# Substitutions in an antibody Fv against a LysR-type HTH protein

The target is an HTH lysR-type domain-containing protein from Phyllobacteriaceae.

Target sequence: MDMIEAMKVAVAVARHNSFSSASRDLRLSAASVSRIVADLEADLGVRLFNRTTRQINLTDAGMEFVQKSTCLLEELDLMRSAVRERHDTPAASSTSPA

Starting Fv, numbered sequentially along each chain: VH: QVQLVQSGAEVKKPGSSVKVSCKASGYIVTFLDIHWVRQAPGQGLEWMGWITLESGFTQYNEKFKGRVTITADKSTSTAYMELSSLRSEDTAVYYCARLEPFFGYWGQGTTVTVSS VL: DIQMTQSPSSLSASVGDRVTITCKASQNVNKNLAWYQQKPGKAPKSLISSATRLQSGVPSRFSGSGSGTDFTLTISSLQPEDFATYFCQQQRNLPWTFGQGTKVEIK

Computed backbone of the complex, before any changes:
């Protein structure tokens, strides 16, 4: 399972309150979005979304997962930008041994 | 961390259009949404719509349907809001923001004045 | 549209006071409710998400409670920097709507 894809899908579903709206945004089929969420829930051993109503609702675990996933995805994106910025600038790149 | 930086104040005539920009100072995660919210002088806040930067997916407040267009340029991490057929009641501060449930941060606001 | 009604519209308080602001939704919004702080001439600042989740960097004197239609923002010991206007917002149904605001003034 691609955990980064699963996190992105869960975050999009939460934002839209809708599997179908999220699938259009992600450019995935609704079936794929539903399967990715189901696989994620199985991997975690908890339900992230309540599907017993017309609208999708986050469970308490779902709220925590989405909040933490958003933080992680943002940090990943910032890391990628920092690496790209360092190598796109013609000036000497800064190398720091950690 | 990430900052949202908006274009400068605008003075417009009734019937014209305005286009406000919102650039991520730094890099914004491209699957995240940018919301547009306005506030008329001495008034509350009014949600106008959102865009997902990566896909260009949009949702609008029906109140503005036909007058508002929200777009994005993924390569520059910039969102735009264009409001057409301006009226005096469109005089407001226009904010771009990242809203719930993820992170709450707001641009500095863009004052749009519509005067006849 | 879901109407969000805040009470009171304004209040006067002293430093150290416990302040309670309520927000009522015209329909069930579950826990899809946020609180914002706005100072004059400034953009709003996010305080609380999902009715009860304190945003990073927000002091622990702020707390949110409620679910469904009735929500409360509490400031346990008011500080000088807390004099501002506070807004609630529902994010359950489009269009997302804000309360009319509650102005907290120095007594």
């Amino acid at each position: 399972m691609d955990m980064i894809e699963a996190m992105k899908v869960a975050v999009a579903v939460a934002r839209h309150n809708s599997f179908s709206s999220a699938s259009r945004d992600l450019r995935l089929s609704a079936a794929s979005v539903s399967r990715i969420v189901a696989d994620l829930e199985a991997d975690l051993g908890v339900r992230l979304f309540n599907r017993t109503t017309r609208q999708i609702n986050l469970t308490d675990a779902g709220m925590e997962f989405v909040q933490k996933s958003t933080c992680l995805l943002e940090e990943l994106d910032l890391m990628r930008s920092a690496v790209r910025e360092r190598h796109d600038t013609p000036a000497a790149s800064s190398t720091s041994p950690a | 961390q990430v900052q949202l930086v908006q274009s400068g104040a605008e003075v417009k005539k009734p019937g014209s259009s305005v286009k406000v920009s919102c650039k991520a100072s730094g890099y914004i995660v491209t699957f995240l949404d940018i919301h547009w919210v306005r506030q008329a002088p001495g008034q509350g806040l009014e949600w106008m719509g959102w865009i997902t930067l990566e896909s260009g997916f949009t949702q609008y407040n029906e109140k503005f349907k036909g007058r508002v267009t929200i777009t994005a340029d993924k390569s520059t991490s910039t969102a735009y809001m264009e409001l057409s057929s301006l009226r005096s009641e469109d005089t407001a501060v226009y904010y771009c923001a990242r809203l719930e449930p993820f992170f709450g941060y707001w641009g500095q606001g863009t004052t749009v004045t519509v005067s006849s | 549209d879901i109407q969000m009604t805040q009470s009171p519209s304004s209040l006067s308080a002293s430093v150290g006071d416990r302040v309670t602001i309520t927000c009522k939704a015209s329909q069930n919004v579950n826990k899809n409710l946020a609180w914002y702080q706005q100072k004059p001439g400034k953009a709003p600042k996010s305080l609380i998400s999902s009715a009860t989740r304190l945003q990073s960097g927000v002091p622990s004197r702020f707390s949110g409670s409620g679910s469904g239609t009735d929500f409360t923002l509490t400031i346990s010991s008011l500080q000088p920097e807390d004099f501002a206007t506070y807004f609630c917002q529902q994010q359950r149904n489009l269009p997302w709507t804000f309360g009319q605001g509650t102005k907290v003034e120095i007594k």

All structures here are computer models, and the effects on binding are predicted by scoring them rather than measured.

## The heavy-chain loops and CDR-L3

Variant 1 combines heavy-chain V29S and F103N. The V29 backbone hydrogen-bonds to target D77, and F103 rests against target C71. Predicted binding is essentially unchanged, so the starting design remains the parent, the design on which new variants are built and against which they are judged. S29 also bonds to D77, while N103 only grazes the target. Neither original side chain seems essential.

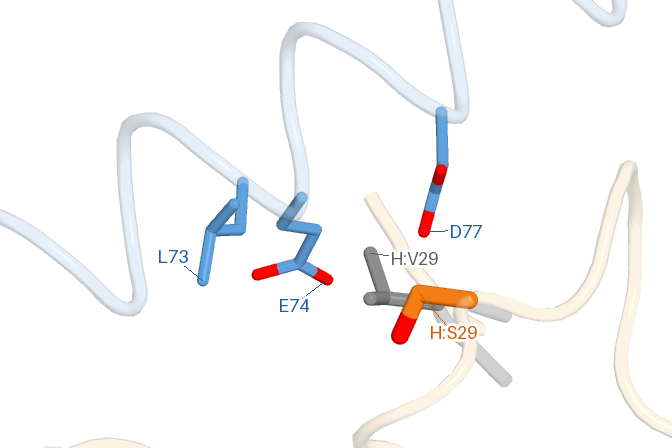
Heavy-chain V29S beside target L73, E74 and D77, with the old side chain gray, the new one orange and target residues blue. These views use one predicted model apiece and draw its polar contacts as dashes; a bond that most other predictions lack is treated as absent in the text.

Variant 2 carries heavy-chain Y105D, at a tyrosine that only brushes target E74. It is predicted to bind far worse. No reliable pose emerges, so the cause is uncertain: the new carboxylate may repel E74, or the ring may have supported CDR-H3.

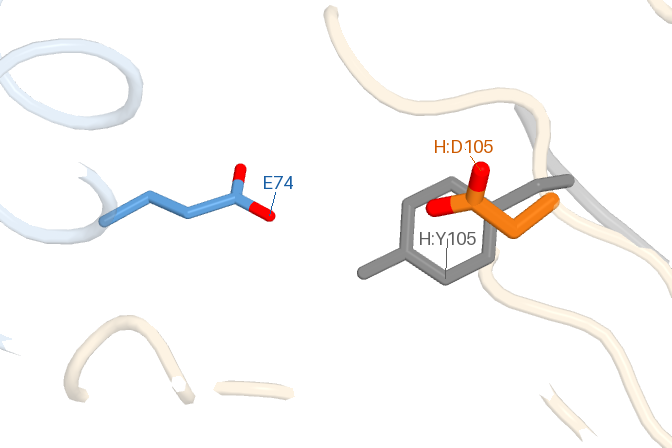
Heavy-chain Y105D, overlaid on the parent's pose, near target E74.

Variant 3 pairs heavy-chain T30V and T52I. T30 lies at the fringe of target D77, while T52 contacts and hydrogen-bonds to target D25. The pair is far inferior by the score and cannot be placed with confidence. Both substitutions remove a hydroxyl, and losing the bond to D25 is a plausible cause, though their effects are not separated.

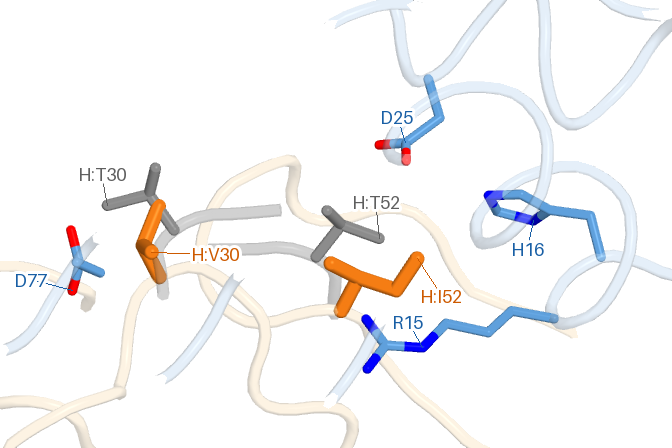
Heavy-chain T52I and T30V with target R15, H16, D25 and D77.

Variant 4 makes heavy-chain W50D and Y105F. W50 lies against target R15 and H16, whereas Y105 scarcely reaches the target. Predicted binding is greatly reduced, and the pose is uncertain. Y105F is conservative, so suspicion falls on W50D. An aspartate might complement the charge of R15, but it cannot replace the broad face of an indole.

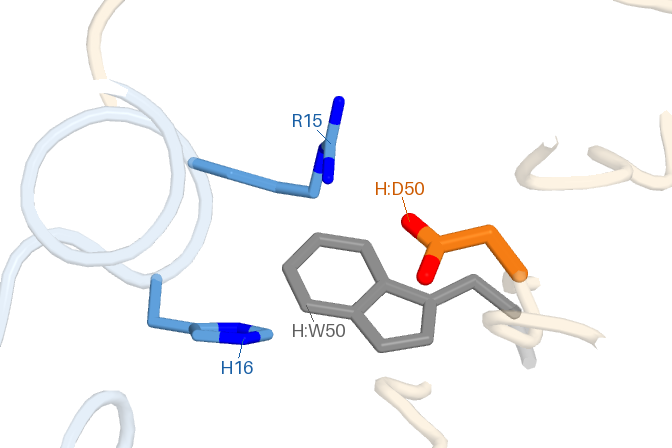
Heavy-chain W50D beside target R15 and H16.

Variant 5 replaces two arginines through heavy-chain R98S and light-chain R92P. R98 forms a salt bridge with target E74, and R92 hydrogen-bonds to target Q55 and N57. The variant underperforms badly in silico, with no dependable pose. Neither short replacement is likely to reach those partners, and proline may also distort CDR-L3.

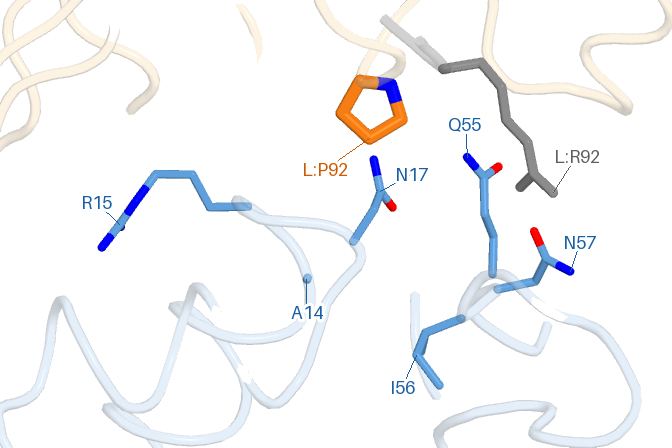
Light-chain R92P, overlaid on the parent's pose, near target N17, Q55, I56 and N57.

Variant 6 introduces heavy-chain Y27R and F102K. Y27 touches target S81, and F102 sits among target V11, V66 and T70. Predicted binding is reduced. The model is too uncertain to assign new contacts, but placing a charged lysine in that largely nonpolar patch is probably costly.

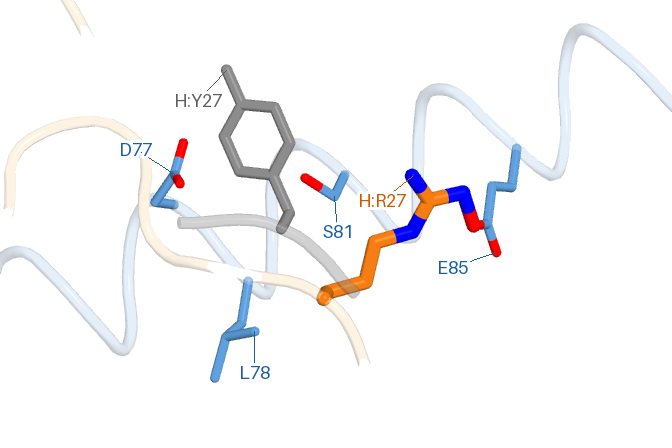
Heavy-chain Y27R near target D77, L78, S81 and E85.

## CDR-L2, CDR-L1 and CDR-H1

Variant 7, still built on the starting design, carries light-chain S50W. The serine makes only marginal contact with target M63. This variant is predicted to bind far better and becomes the parent. The tryptophan lies against target L58 and M63, while light-chain K31 gives up its contact with M63. The large ring probably covers hydrophobic surface that serine left exposed, and as the only substitution it accounts for the gain.

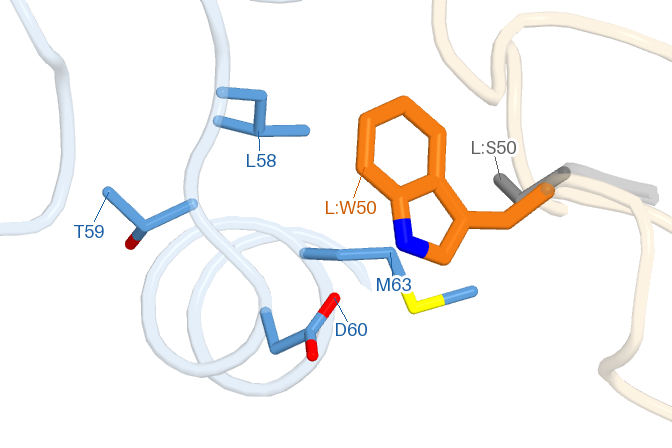
Light-chain S50W with target L58, T59, D60 and M63.

Variant 8 combines heavy-chain D33N and light-chain N30W. In the parent, D33 forms a salt bridge with target R15, and N30 just reaches target N57. Predicted binding is improved, and both substitutions are carried forward. N33 still touches R15 without the charge pair, while W30 spreads over target Q55 and N57 and hydrogen-bonds to the latter. Light-chain R92 shifts its packing from Q55 to target N17. The added aromatic surface may outweigh the lost bridge, although neither substitution is tested alone.

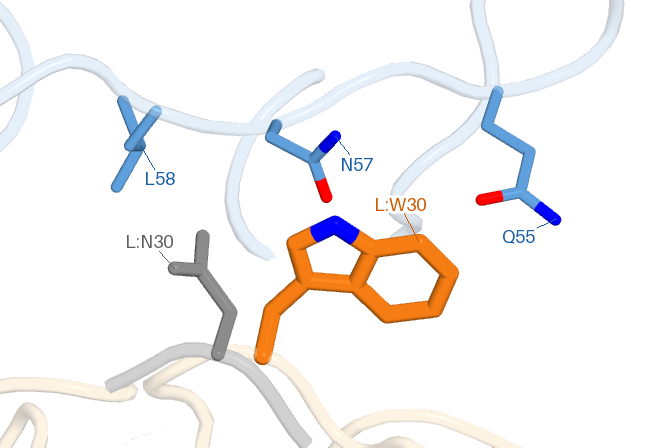
Light-chain N30W with target Q55, N57 and L58.

Variant 9 makes heavy-chain V29I, at a valine that now only skims target D77. The score is about level, and the parent stays. Isoleucine makes the same glancing contact, suggesting that its extra carbon finds nothing to cover.

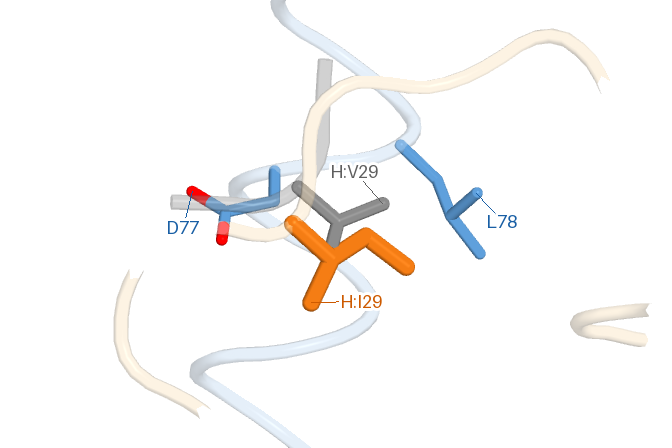
Heavy-chain V29I near target D77 and L78.

## Around target R15, N17 and D25

Variant 10 joins heavy-chain S55G and F57I. S55 hydrogen-bonds to target D25 and, through its backbone, to target R27, while F57 covers target H16, R24 and D25. Predicted binding is sharply reduced. G55 offers only a backbone bond to D25, and I57 touches D25 but neither H16 nor R24. Removing both hydroxyl and ring probably loosens CDR-H2, and new light-chain contacts with target D60 do not compensate.

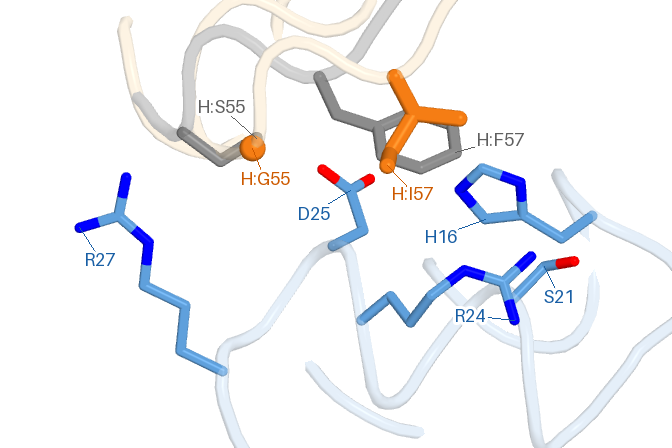
Heavy-chain F57I and S55G with target H16, S21, R24, D25 and R27.

Variant 11 carries heavy-chain E100D and light-chain R92Y. E100 forms a salt bridge with target R15, and R92 hydrogen-bonds to target N17, N57 and the I56 backbone. Predicted binding is about the same, so neither is kept. D100 preserves the bridge, and Y92 retains contact with N17 and the bond to I56. Each appears to do enough of its predecessor's job.

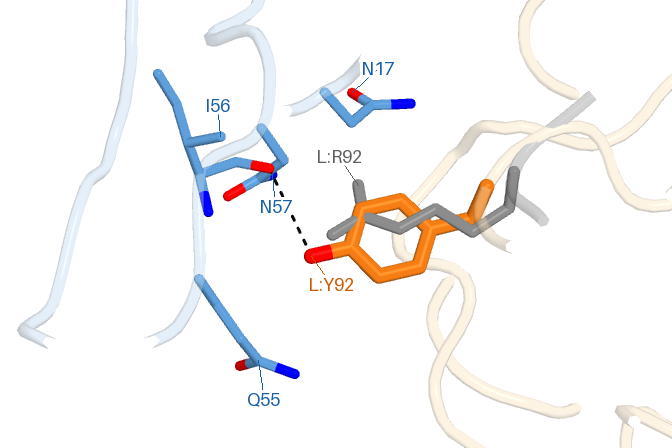
Light-chain R92Y with target N17, Q55, I56 and N57.

Variant 12 pairs heavy-chain F31L with light-chain Q91M. F31 contacts target K8 and L73 and makes a backbone bond to target D77, while the Q91 backbone bonds to target N17. The variant roughly matches the parent in silico and is set aside. L31 meets target K8 and L26, and its backbone bonds to target R15. M91 keeps the bond to N17, as is reasonable for an interaction that does not use the side chain.

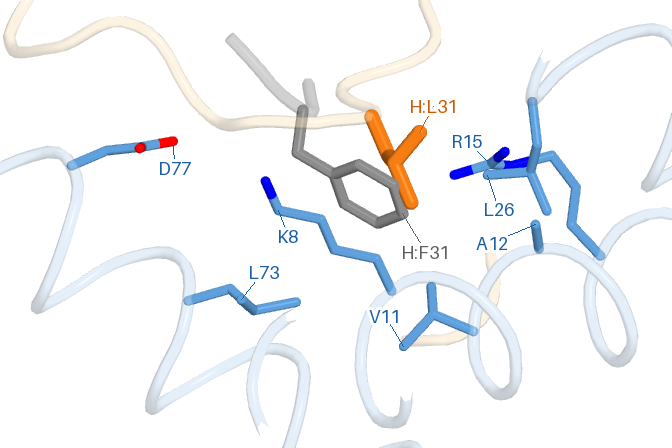
Heavy-chain F31L among target K8, R15, L26, L73 and D77.

Variant 13 pairs heavy-chain F31L with heavy-chain E100F. The parent's F31 again lies against target K8 and L73, and E100 pairs with target R15. This combination outperforms the parent in silico and replaces it. L31 contacts target K8 and V11, and F100 trades the salt bridge for packing against target A14, R15, M63 and V66. Because F31L brings no evident gain in variant 12, E100F is the likelier source, though the two may cooperate. Burying nonpolar surface can be worth more than a charge pair that competes with water.

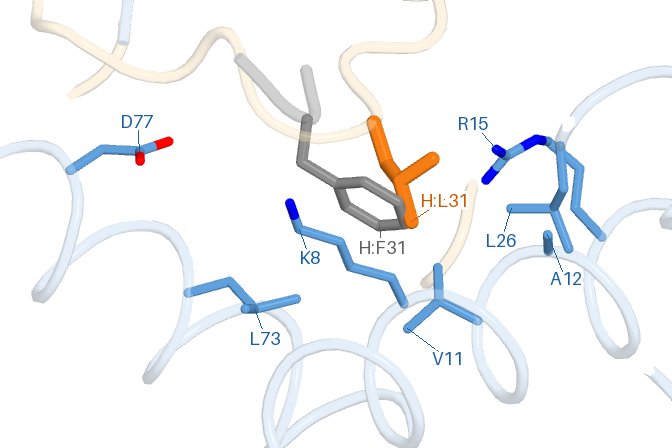
Heavy-chain F31L among target K8, V11, R15 and L73.

## CDR-L3 and the heavy-chain contacts

Variant 14 makes heavy-chain I28P and light-chain R92H. I28 touches target E74, while R92 lies against target N17 and hydrogen-bonds to it and to the target I56 backbone. The result is inferior by the score. P28 reaches target D77 and L78 as well, but neighbouring heavy-chain T30 loses its backbone bond to D77. H92 keeps the backbone bond to N17 and gains a bond to target Q55, yet loses the arginine's other contacts. A constrained CDR-H1, the shorter reach of histidine, or both could be responsible.

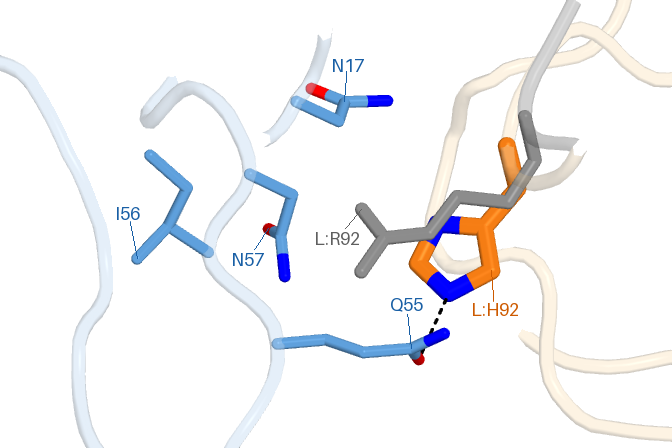
Light-chain R92H with target N17, Q55, I56 and N57.

Variant 15 carries heavy-chain S55E, at the serine that hydrogen-bonds to target D25 and R27. It is predicted to bind worse. The glutamate puts a negative charge close to D25, and heavy-chain T52 also loses its hold on that residue. Repulsion probably disrupts a site suited to small, neutral hydrogen-bond donors.

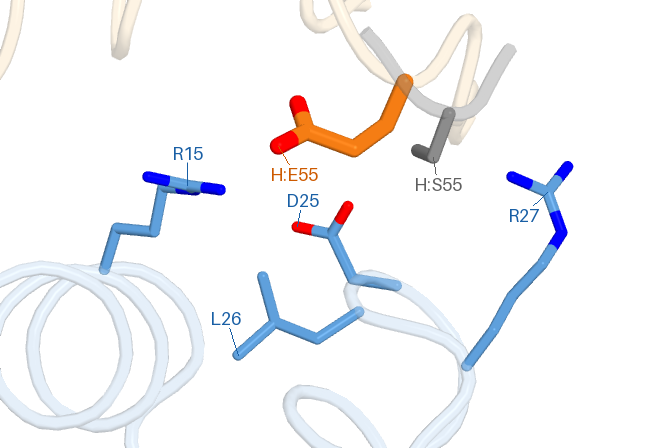
Heavy-chain S55E near target R15, D25, L26 and R27.

Variant 16 combines heavy-chain Y27N and L31D. Y27 rests on target L78 and S81, and L31 on target K8 and V11. Predicted binding hardly moves, and the parent is retained. N27 almost leaves the target, whereas D31 touches target V11 and L73, forms a salt bridge with target R15 and hydrogen-bonds to target T70. These polar contacts may offset the lost packing, or both positions may simply be tolerant.

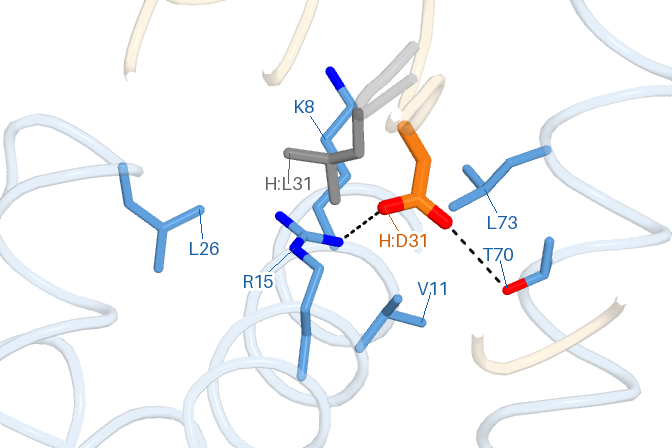
Heavy-chain L31D among target K8, V11, R15, T70 and L73.

Variant 17 introduces heavy-chain W50Y and R98F. W50 covers target R15 and H16, and R98 bridges to target E74. The variant underperforms in silico. Its pose shifts, with Y50 touching and hydrogen-bonding to H16 but no longer covering R15, and F98 finding no stable partner. Both losses may matter, which would fit variants 4 and 5, but neither is isolated.

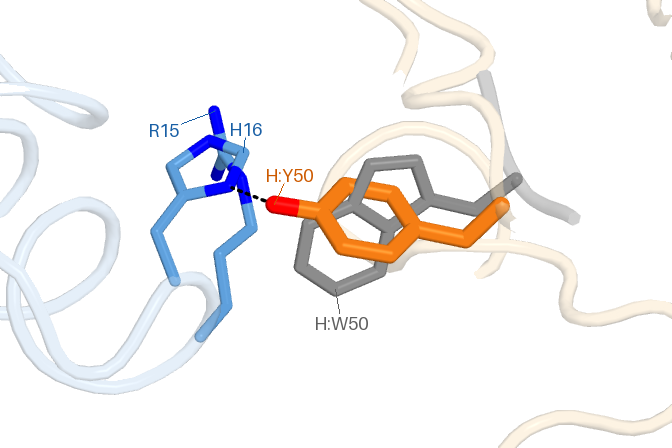
Heavy-chain W50Y beside target R15 and H16.

Variant 18 makes heavy-chain Y27K, replacing the ring that lies on target L78 and S81. Predicted binding is effectively unchanged, and the substitution is not adopted. K27 forms a salt bridge with target E85, apparently an even exchange for the tyrosine's packing. This tolerance of a positive charge also points to F102K as the likelier problem in variant 6.

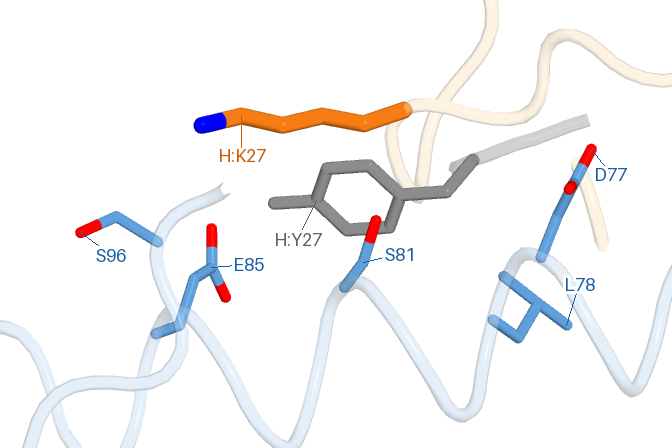
Heavy-chain Y27K near target D77, L78, S81 and E85.

## The whole interface

The best design is variant 13, which carries heavy-chain F31L, D33N and E100F with light-chain N30W and S50W. It is predicted to bind far better than the starting design, and its interface is modelled with confidence.

Final Fv: VH: QVQLVQSGAEVKKPGSSVKVSCKASGYIVTLLNIHWVRQAPGQGLEWMGWITLESGFTQYNEKFKGRVTITADKSTSTAYMELSSLRSEDTAVYYCARLFPFFGYWGQGTTVTVSS VL: DIQMTQSPSSLSASVGDRVTITCKASQNVWKNLAWYQQKPGKAPKSLISWATRLQSGVPSRFSGSGSGTDFTLTISSLQPEDFATYFCQQQRNLPWTFGQGTKVEIK

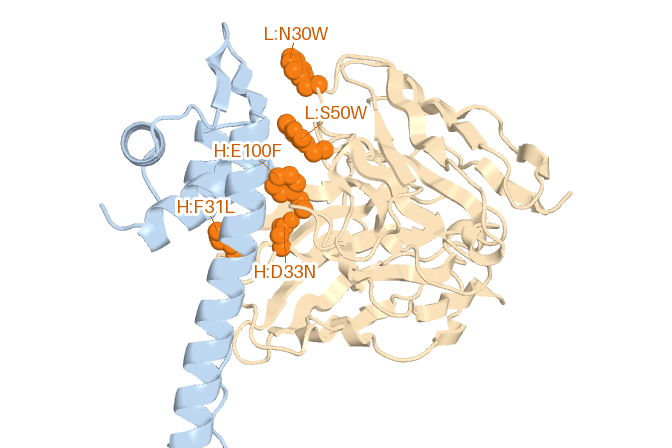
The final complex, with the target pale blue, the binder pale orange and side chains that differ from the start as orange spheres.

The predictions favor large aromatic side chains where target surface is left uncovered. The clearest case is light-chain W50 on target L58 and M63. Paired substitutions also support heavy-chain F100 against target A14, R15, M63 and V66, and light-chain W30 over target Q55 and N57.

They also favor keeping CDR-H2 intact, with the rings of heavy-chain W50 and F57 around target R15, H16 and R24, and the small hydroxyl side chains of heavy-chain T52 and S55 at target D25. Heavy-chain R98 appears to supply a useful positive charge opposite target E74. Light-chain position 92 seems to need a side chain that reaches target N17 and the I56 backbone, as arginine and tyrosine do. Most of these preferences are inferred from double substitutions.

Heavy-chain positions 27, 29 and 31 accept varied chemistry, and a new salt bridge at 27 or 31 brings no clear predicted gain. The predictions argue against acidic residues at heavy-chain 55 and 105, probably against lysine at heavy-chain 102, and against stripping the rings and hydroxyls from CDR-H2.